Client: A lone tryptophan sits in the site I want to cover on a DUF7344 domain-containing protein from Halovivax.

The target is: MPETVVDGDGSTVWRLLGEPRRHHVLRHLDDTGETTTADLSRAITEYCDGDDEQVRLALRHVDVPKLADADVLEYDPERDRIEPTPRVETLCAVLDAVDERLE

My starting minibinder, of 93 residues, is: SPEEERKVEELVKLFIEAAKAYRKYYATGEGAEEAKRALERAADMAIELARFIGVDPREFALRVLLNGLWPTLFEGKDPEEVGREVKAFAMSQ

This is the structural model for those sequences.
């Protein structure tokens, strides 16, 4: 899909959140608040390809850094601490509004 | 087509309403249900338009809403200005 004029720069919130795994990350953060990659992988592995260790590695090296770069969460890798920002509430509201209407 | 253009203009209107409602909610702490309903109306219209023009409804609706709301809520962009970008995106599909 081509990048849209709406995001204007080639980095898109859609691409950040189009991965199904990232929806589950956001929902977990919205539900629980502060968490770890260990707890997060445990919560979402059933929705992902791979086992818990593979999912956790992907979270640490791909998903969590991308979400942190977008100020969706703050990540302390030494302590394995993930904290949601207020942006999580908004993103989940959008996902819910769309997904509830497509059920 | 005229029908497509009408739907695009309605989507833009509903998007702008949702953006303004969420900005009010975040600024005052009030109006969460009003913002949610505005977002839901925008989502309904985005899905309807996607089906009318034959694109994936989930992908289209999320691109409109995520790419529209992010600049207006988190980057200080004017909802009316972003609405014009939403229009351009929708017309390009």
């Amino acid at each position: 899909m081509p990048e849209t004029v709406v995001d204007g720069d080639g980095s898109t919130v859609w691409r950040l959140l189009g991965e199904p795994r990232r929806h589950h990350v956001l929902r977990h953060l919205d539900d629980t608040g502060e968490t770890t990659t260990a707890d997060l992988s445990r919560a979402i592995t059933e929705y992902c390809d791979g086992d818990d260790e593979q999912v956790r590695l992907a979270l640490r090296h791909v998903d969590v850094p991308k979400l942190a770069d977008a100020d969706v969460l703050e990540y302390d890798p030494e302590r394995d601490r993930i904290e949601p920002t207020p942006r999580v509430e908004t993103l989940c509201a959008v996902l819910d509004a769309v997904d509830e209407r497509l059920e | 087509s005229p029908e497509e253009e009408r739907k695009v203009e309605e989507l833009v209107k509903l998007f702008i309403e949702a953006a303004k409602a969420y900005r009010k909610y975040y600024a005052t702490g009030e109006g969460a249900e009003e913002a949610k309903r505005a977002l839901e109306r925008a989502a309904d219209m985005a899905i309807e338009l996607a089906r009318f023009i034959g694109v994936d409804p989930r992908e289209f609706a999320l691109r409109v809403l995520l790419n529209g709301l992010w600049p207006t809520l988190f980057e200080g962009k004017d909802p009316e200005e972003v609405g014009r970008e939403v229009k351009a995106f929708a017309m390009s599909q």

Consultant: That is target W14, which faces the binder's third helix. Every structure and binding effect we discuss is computed rather than measured.

Client: Binder E59 and L65, in helix 3, touch target W14 and V94, respectively. Does E59V+L65Y bind better or worse?

Consultant: Far worse; predicted binding drops sharply. V59 still meets W14, while Y65 hydrogen-bonds to target T90 and contacts L91 and V94. The larger ring may crowd the interface, though neither swap is isolated.

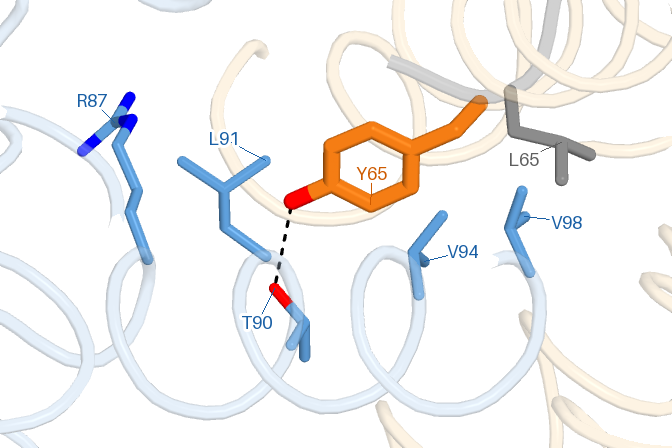
L65Y near target T90, L91 and V94, with the old side chain gray, the new one orange and target residues blue. Each close-up shows one of several predicted models, with close polar atoms joined by dashes; the discussion ignores those that don't recur across predictions.

Client: Binder Y25 hydrogen-bonds to target E89, R63 touches W14, and F74 covers target R87 and T90. Does Y25H+R63M+F74M attach better?

Consultant: No, it is predicted to attach less well. M63 keeps W14, but H25 loses the hydrogen bond and M74 loses T90. Reduced aromatic packing may contribute.

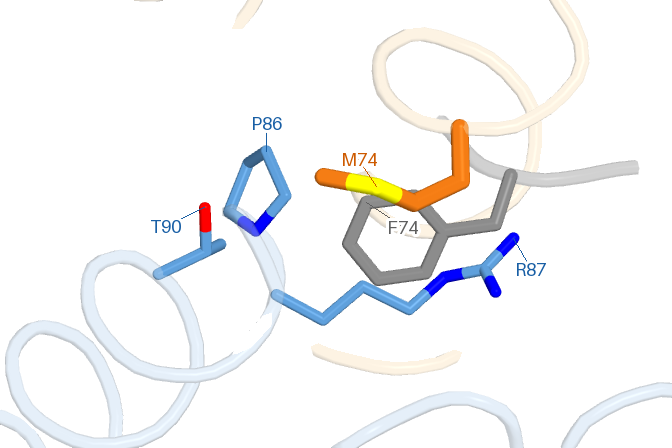
F74M beside target R87 and T90.

Client: Binder D44 pairs with target R101, R58 bonds to target H23 and D99, and L69 grazes V94. How do you rate D44A+R58M+L69H?

Consultant: It hurts in the model, and the binder shifts. A44 still touches R101 and M58 meets target V98 and L102, while H69 has no lasting partner. Losing the salt bridges and hydrogen bond probably outweighs that packing.

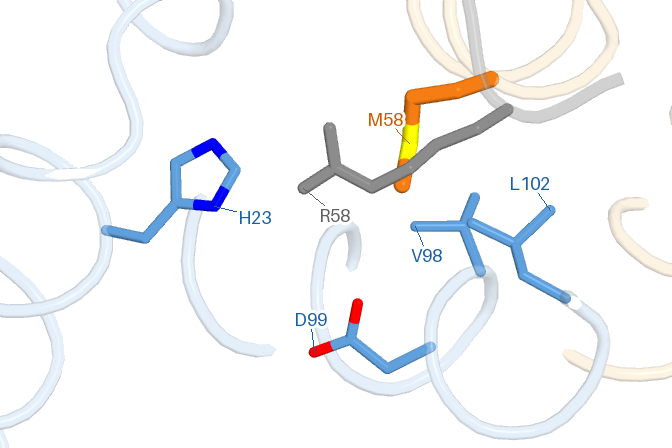
R58M among target H23, V98, D99 and L102.

Client: Binder A43 touches target A97, E59 touches W14, and L66 sits against target V13, L17 and V94. Is A43L+E59I+L66E better or worse?

Consultant: Far worse, by prediction. The binder moves, L43 adds V98, I59 disengages, and E66 lies against target S11 and W14 instead. A carboxylate likely suits leucine's hydrophobic patch poorly, because burying charge costs hydration.

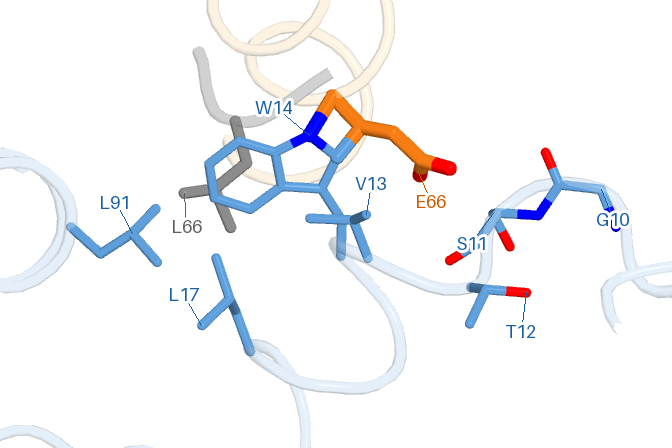
L66E near target S11, V13, W14 and L17.

Client: Binder Y26, in helix 1, hydrogen-bonds to target T90; P71, in helix 3, has no stable contact. Does Y26R+P71L attach better?

Consultant: Yes, far better in the model, so this becomes the baseline. R26 releases T90, L71 reaches target T4, and binder L66 trades V13 for L91. Proline disrupts helical hydrogen bonding, so removing it may steady helix 3, but either swap could be responsible.

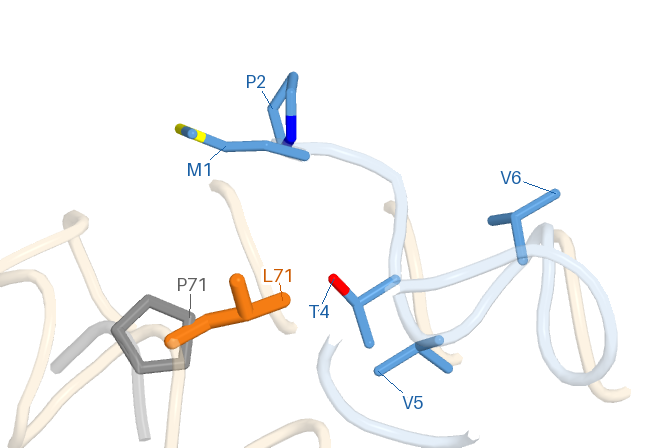
P71L beside target T4, V5 and V6.

Client: Binder L39, in helix 2, lies on target A93, V94 and A97. In helix 4, E81 is free and A88 skims target V6. Rate L39V+E81K+A88K.

Consultant: Neutral for predicted binding. The shorter V39 keeps only V94 and neither lysine engages, suggesting some tolerance for lost packing here.

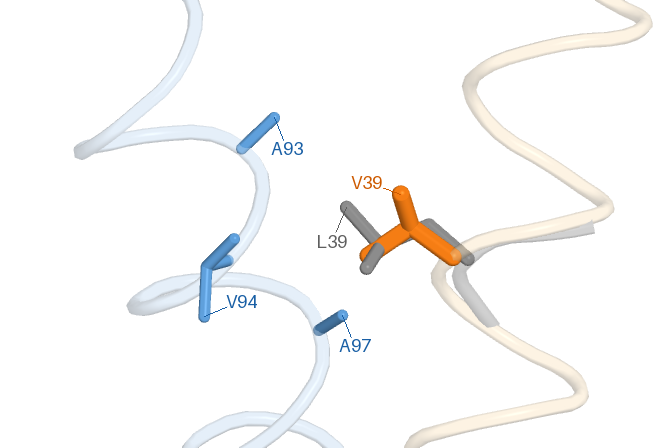
L39V facing target A93, V94 and A97.

Client: What about just E81K+A88K, at those largely unengaged positions: better or worse?

Consultant: Neither; it is modelled as about the same. Again the lysines find no partner, and the comparison suggests L39V costs little. The baseline stays.

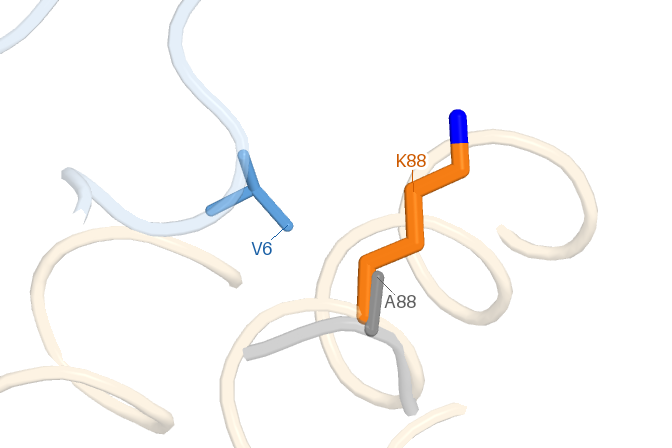
A88K near target V6.

Client: Binder E40 pairs with target R101 but sits near the like-charged target E100; E85 brushes the target's N-terminal stretch. Does E40R+E85R attach better?

Consultant: No, predicted attachment is about as before. R40 pairs with E100 and touches A97, while R85 grazes target D7. One salt bridge plausibly substitutes for the other.

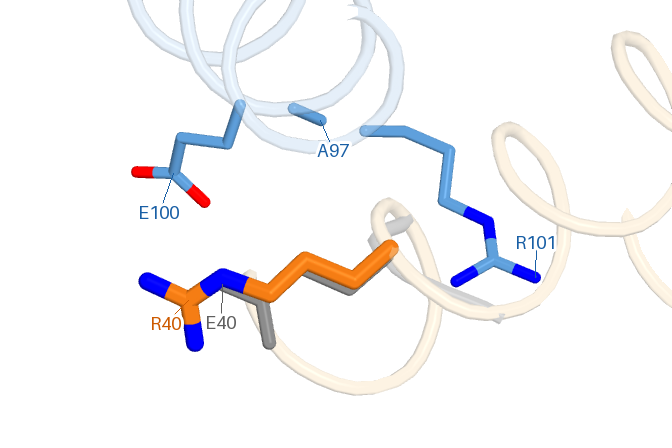
E40R beside target A97, E100 and R101.

Client: Binder D44 pairs with target R101, while R63 now touches target G8 and W14 and pairs with target D9. Does D44Q+R63S help or hurt?

Consultant: It hurts predicted binding. Q44 rests on R101 without a charge to pair, and S63 scarcely reaches W14. The missing salt bridges are a likely cause.

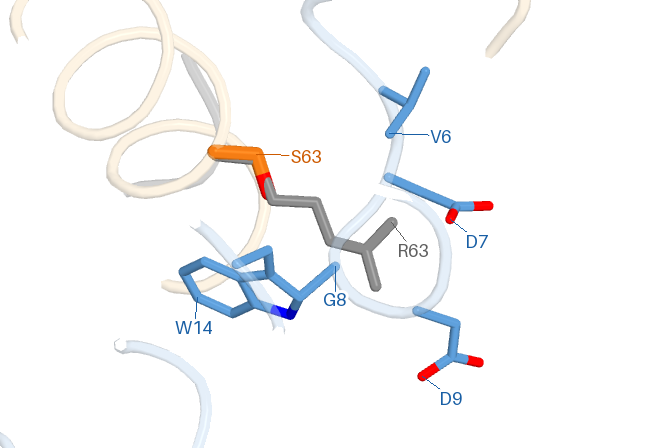
R63S near target G8, D9 and W14.

Client: Binder I47 touches target R101 and L102, R58 holds H23, D99 and L102, and F89 covers target V5 and V6. Should I order I47W+R58Q+F89Y?

Consultant: It looks worse; computed binding drops. W47 adds a hydrogen bond to the V98 backbone, but Q58 has only a hydrogen bond to D99, and Y89 disengages. Binder E40 also loses its salt bridge, so weaker charge pairing may be responsible.

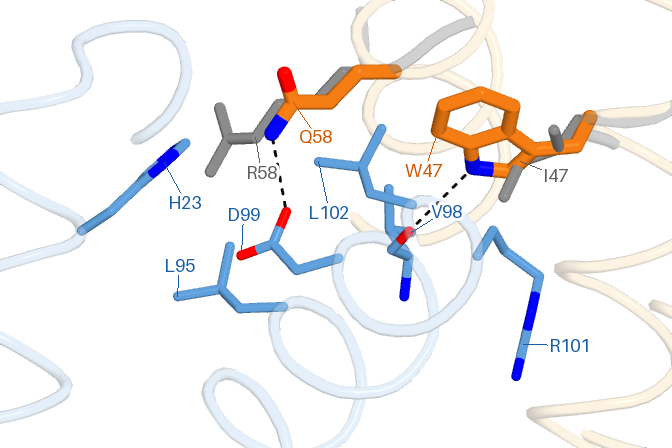
R58Q and I47W around target H23, V98, D99 and L102.

Client: Binder N67 touches target V13 and W14, A88 skims V6, and F89 covers V5 and V6. Does N67T+A88K+F89E attach better?

Consultant: Yes, it is predicted to attach better, and all three swaps join the baseline. T67 adds target G10, while binder K88 and E89 make no lasting contact. Threonine's methyl group may suit this partly hydrophobic spot, although F89E could also contribute.

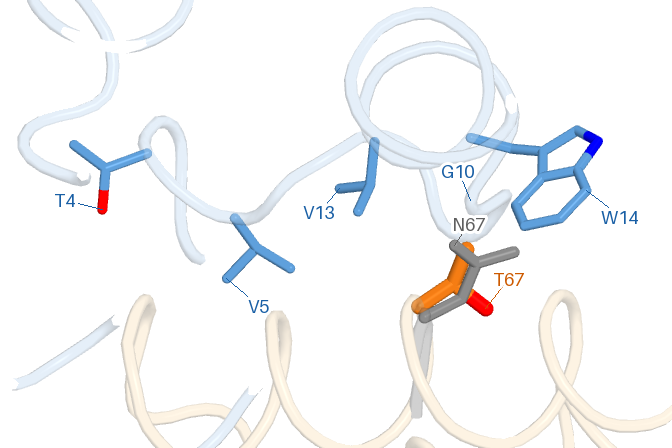
N67T against target G10, V13 and W14.

Client: Binder L39 lies on target A93, V94 and A97; L62 nestles among target W14, V94, L95 and V98; R63 touches W14. Rate L39Q+L62F+R63Q.

Consultant: It hurts badly in the model. Q39 keeps only V94, Q63 keeps W14, and F62 extends to H23, which loses its hydrogen bond with binder R58. Binder L65 and L66 also lose packing, so the ring may be wedging its neighbours away.

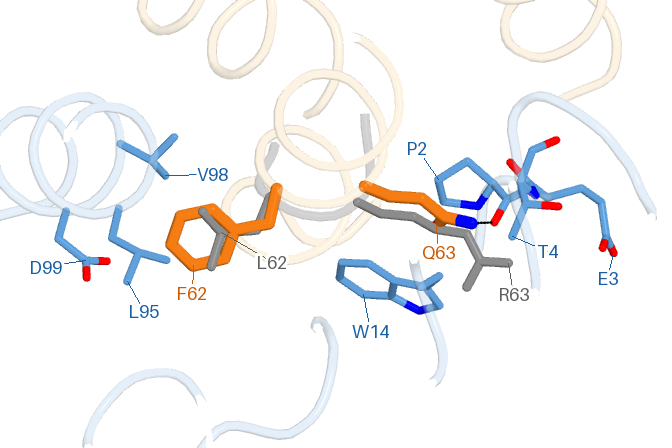
L62F and R63Q near target W14, L95 and V98.

Client: Binder A43 touches target A97 and V98, and A61 also meets V98. Is A43L+A61V better or worse?

Consultant: Far worse; expected binding falls steeply. L43 meets A97 and R101, V61 hardly reaches V98, and binder L39 loses A93 and A97. The alanines probably allow a close approach between helices that bulkier groups prevent.

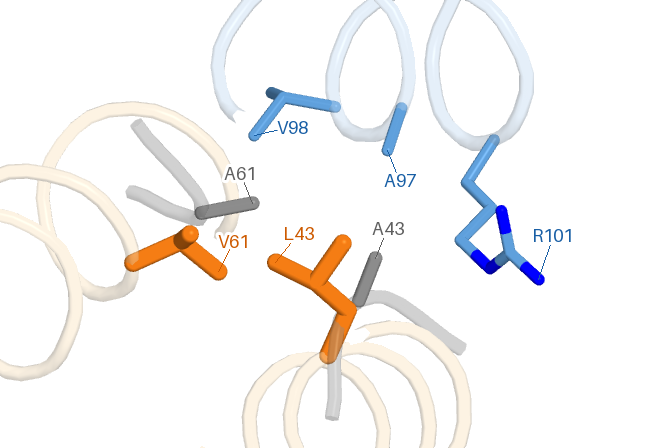
A43L and A61V facing target A97, V98 and R101.

Client: Binder E40 pairs with target R101, and loop residue K77 grazes target G8. Does E40A+K77Y attach better?

Consultant: No, about as before in the model. A40 retains the backbone hydrogen bond to R101, and Y77 meets V5. Relieving repulsion from E100 may offset the lost salt bridge.

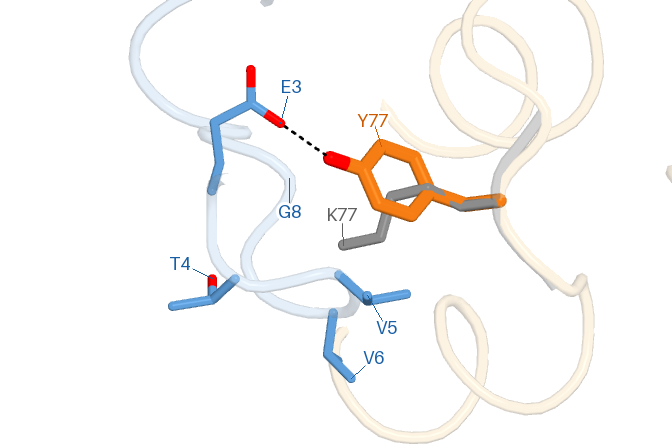
K77Y near target V5 and G8.

Client: Binder L66 contacts target L17, L91 and V94, while F74 covers target R87, T90 and L91. How does L66Q+F74I rate?

Consultant: It greatly hurts predicted binding. Q66 loses L91 and I74 keeps only R87. A polar amide in a hydrophobic patch and the loss of a broad ring could both be costly.

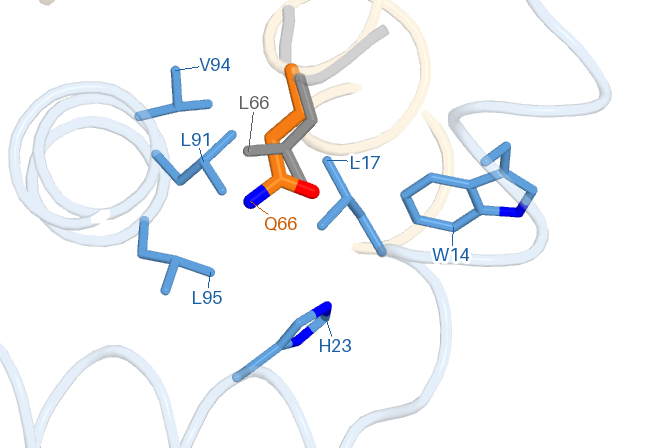
L66Q among target L17, L91 and V94.

Client: Binder E59 now only brushes target W14, and E85 has no regular partner. Is E59M+E85S better or worse?

Consultant: Neither; computed binding is about the same. M59 settles against W14 and S85 remains free. That extra packing may be too peripheral to matter.

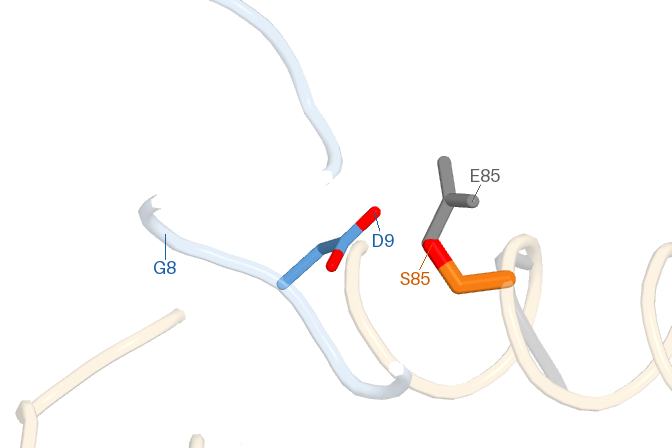
E85S near target G8 and D9.

Client: Binder Y22 skims target A93, while Y25 and E81 have no settled contact in this baseline. Does Y22L+Y25K+E81K attach better?

Consultant: No, it is expected to attach about as before. K25 forms a salt bridge with target E89, and L22 and K81 stay clear. Binder L39 and L62 lose some packing, which may cancel any gain.

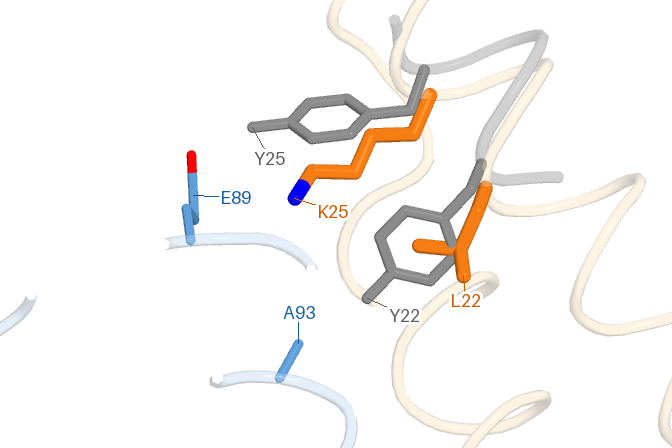
Y25K and Y22L beside target E89 and A93.

Client: Binder A61 touches target V98, L62 sits among W14, V94, L95 and V98, and F74 covers R87, T90 and L91. Rate A61R+L62I+F74N.

Consultant: It hurts severely, by prediction. The binder cannot be placed reliably, so there are no new contacts to interpret. A long, charged arginine in alanine's tight space is one suspect; polar asparagine replacing the ring is another.

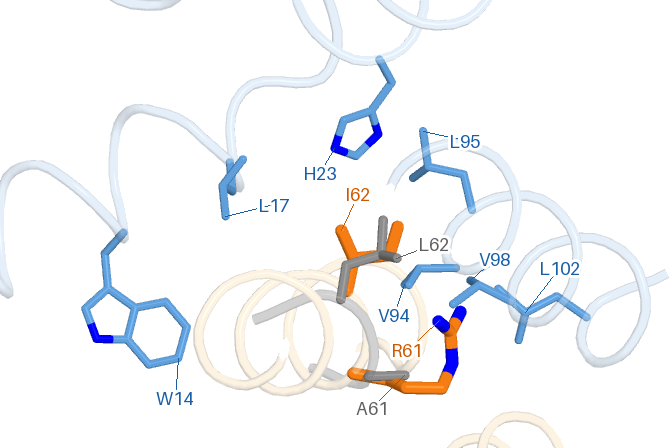
L62I and A61R with target W14, V94, L95 and V98.

Client: Neither binder Y25 nor E85 holds on to the target. Is Y25F+E85D better or worse?

Consultant: Neither; predicted binding is about level. F25 stays free and D85 just grazes G8, so the main interface probably feels little change.

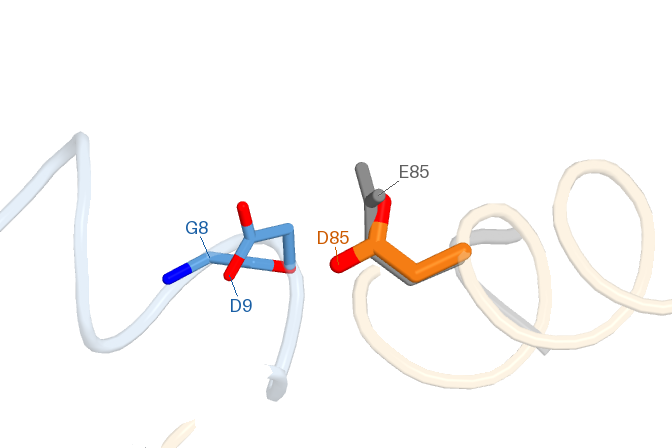
E85D near target G8 and D9.

Client: Which design comes out best overall?

Consultant: The one carrying Y26R+N67T+P71L+A88K+F89E. It is predicted to bind far better than the start, with a confidently modelled interface.

Its sequence is: SPEEERKVEELVKLFIEAAKAYRKYRATGEGAEEAKRALERAADMAIELARFIGVDPREFALRVLLTGLWLTLFEGKDPEEVGREVKKEAMSQ

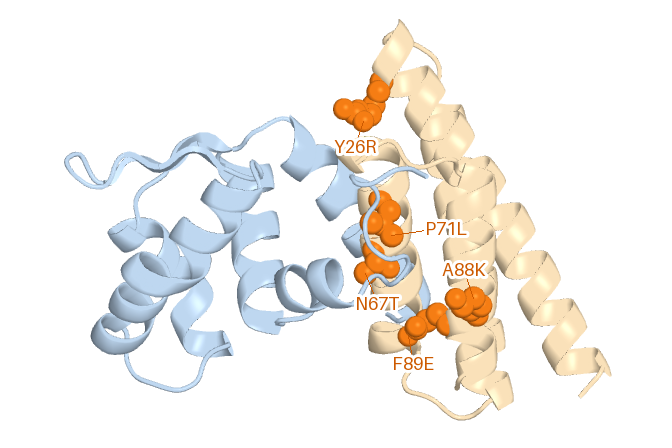
The whole final complex, with the target pale blue, the binder pale orange and side chains that differ from the start as orange spheres.

Client: So what does this target want from a binder?

Consultant: The predictions favor a hydrophobic face on helix 3. Binder L62, L65 and L66 cover the patch formed by target W14, L17, L91, V94, L95 and V98, and binder F74 extends that face over target R87 and T90. Binder W70, never swapped, spans target V13, L16, L17, A70, V72 and L91. Compact T67 and leucine in place of P71 both belong to improved variants, though neither is isolated.

They also favor small side chains at binder 43 and 61, opposite target A97 and V98, with aliphatic L39 and I47 alongside. At the rim, they favor complementary charges: binder D44 for target R101, and binder R58 for target D99, with its hydrogen bond to H23. Binder positions 40, 81 and 85 look forgiving.

Because the swaps come in groups, individual blame is uncertain. Still, the predictions argue against extra bulk at binder 43, 61, 62 and 65, polar groups at 66, giving up the ring at 74, and removing the charges at 44, 58 and 63.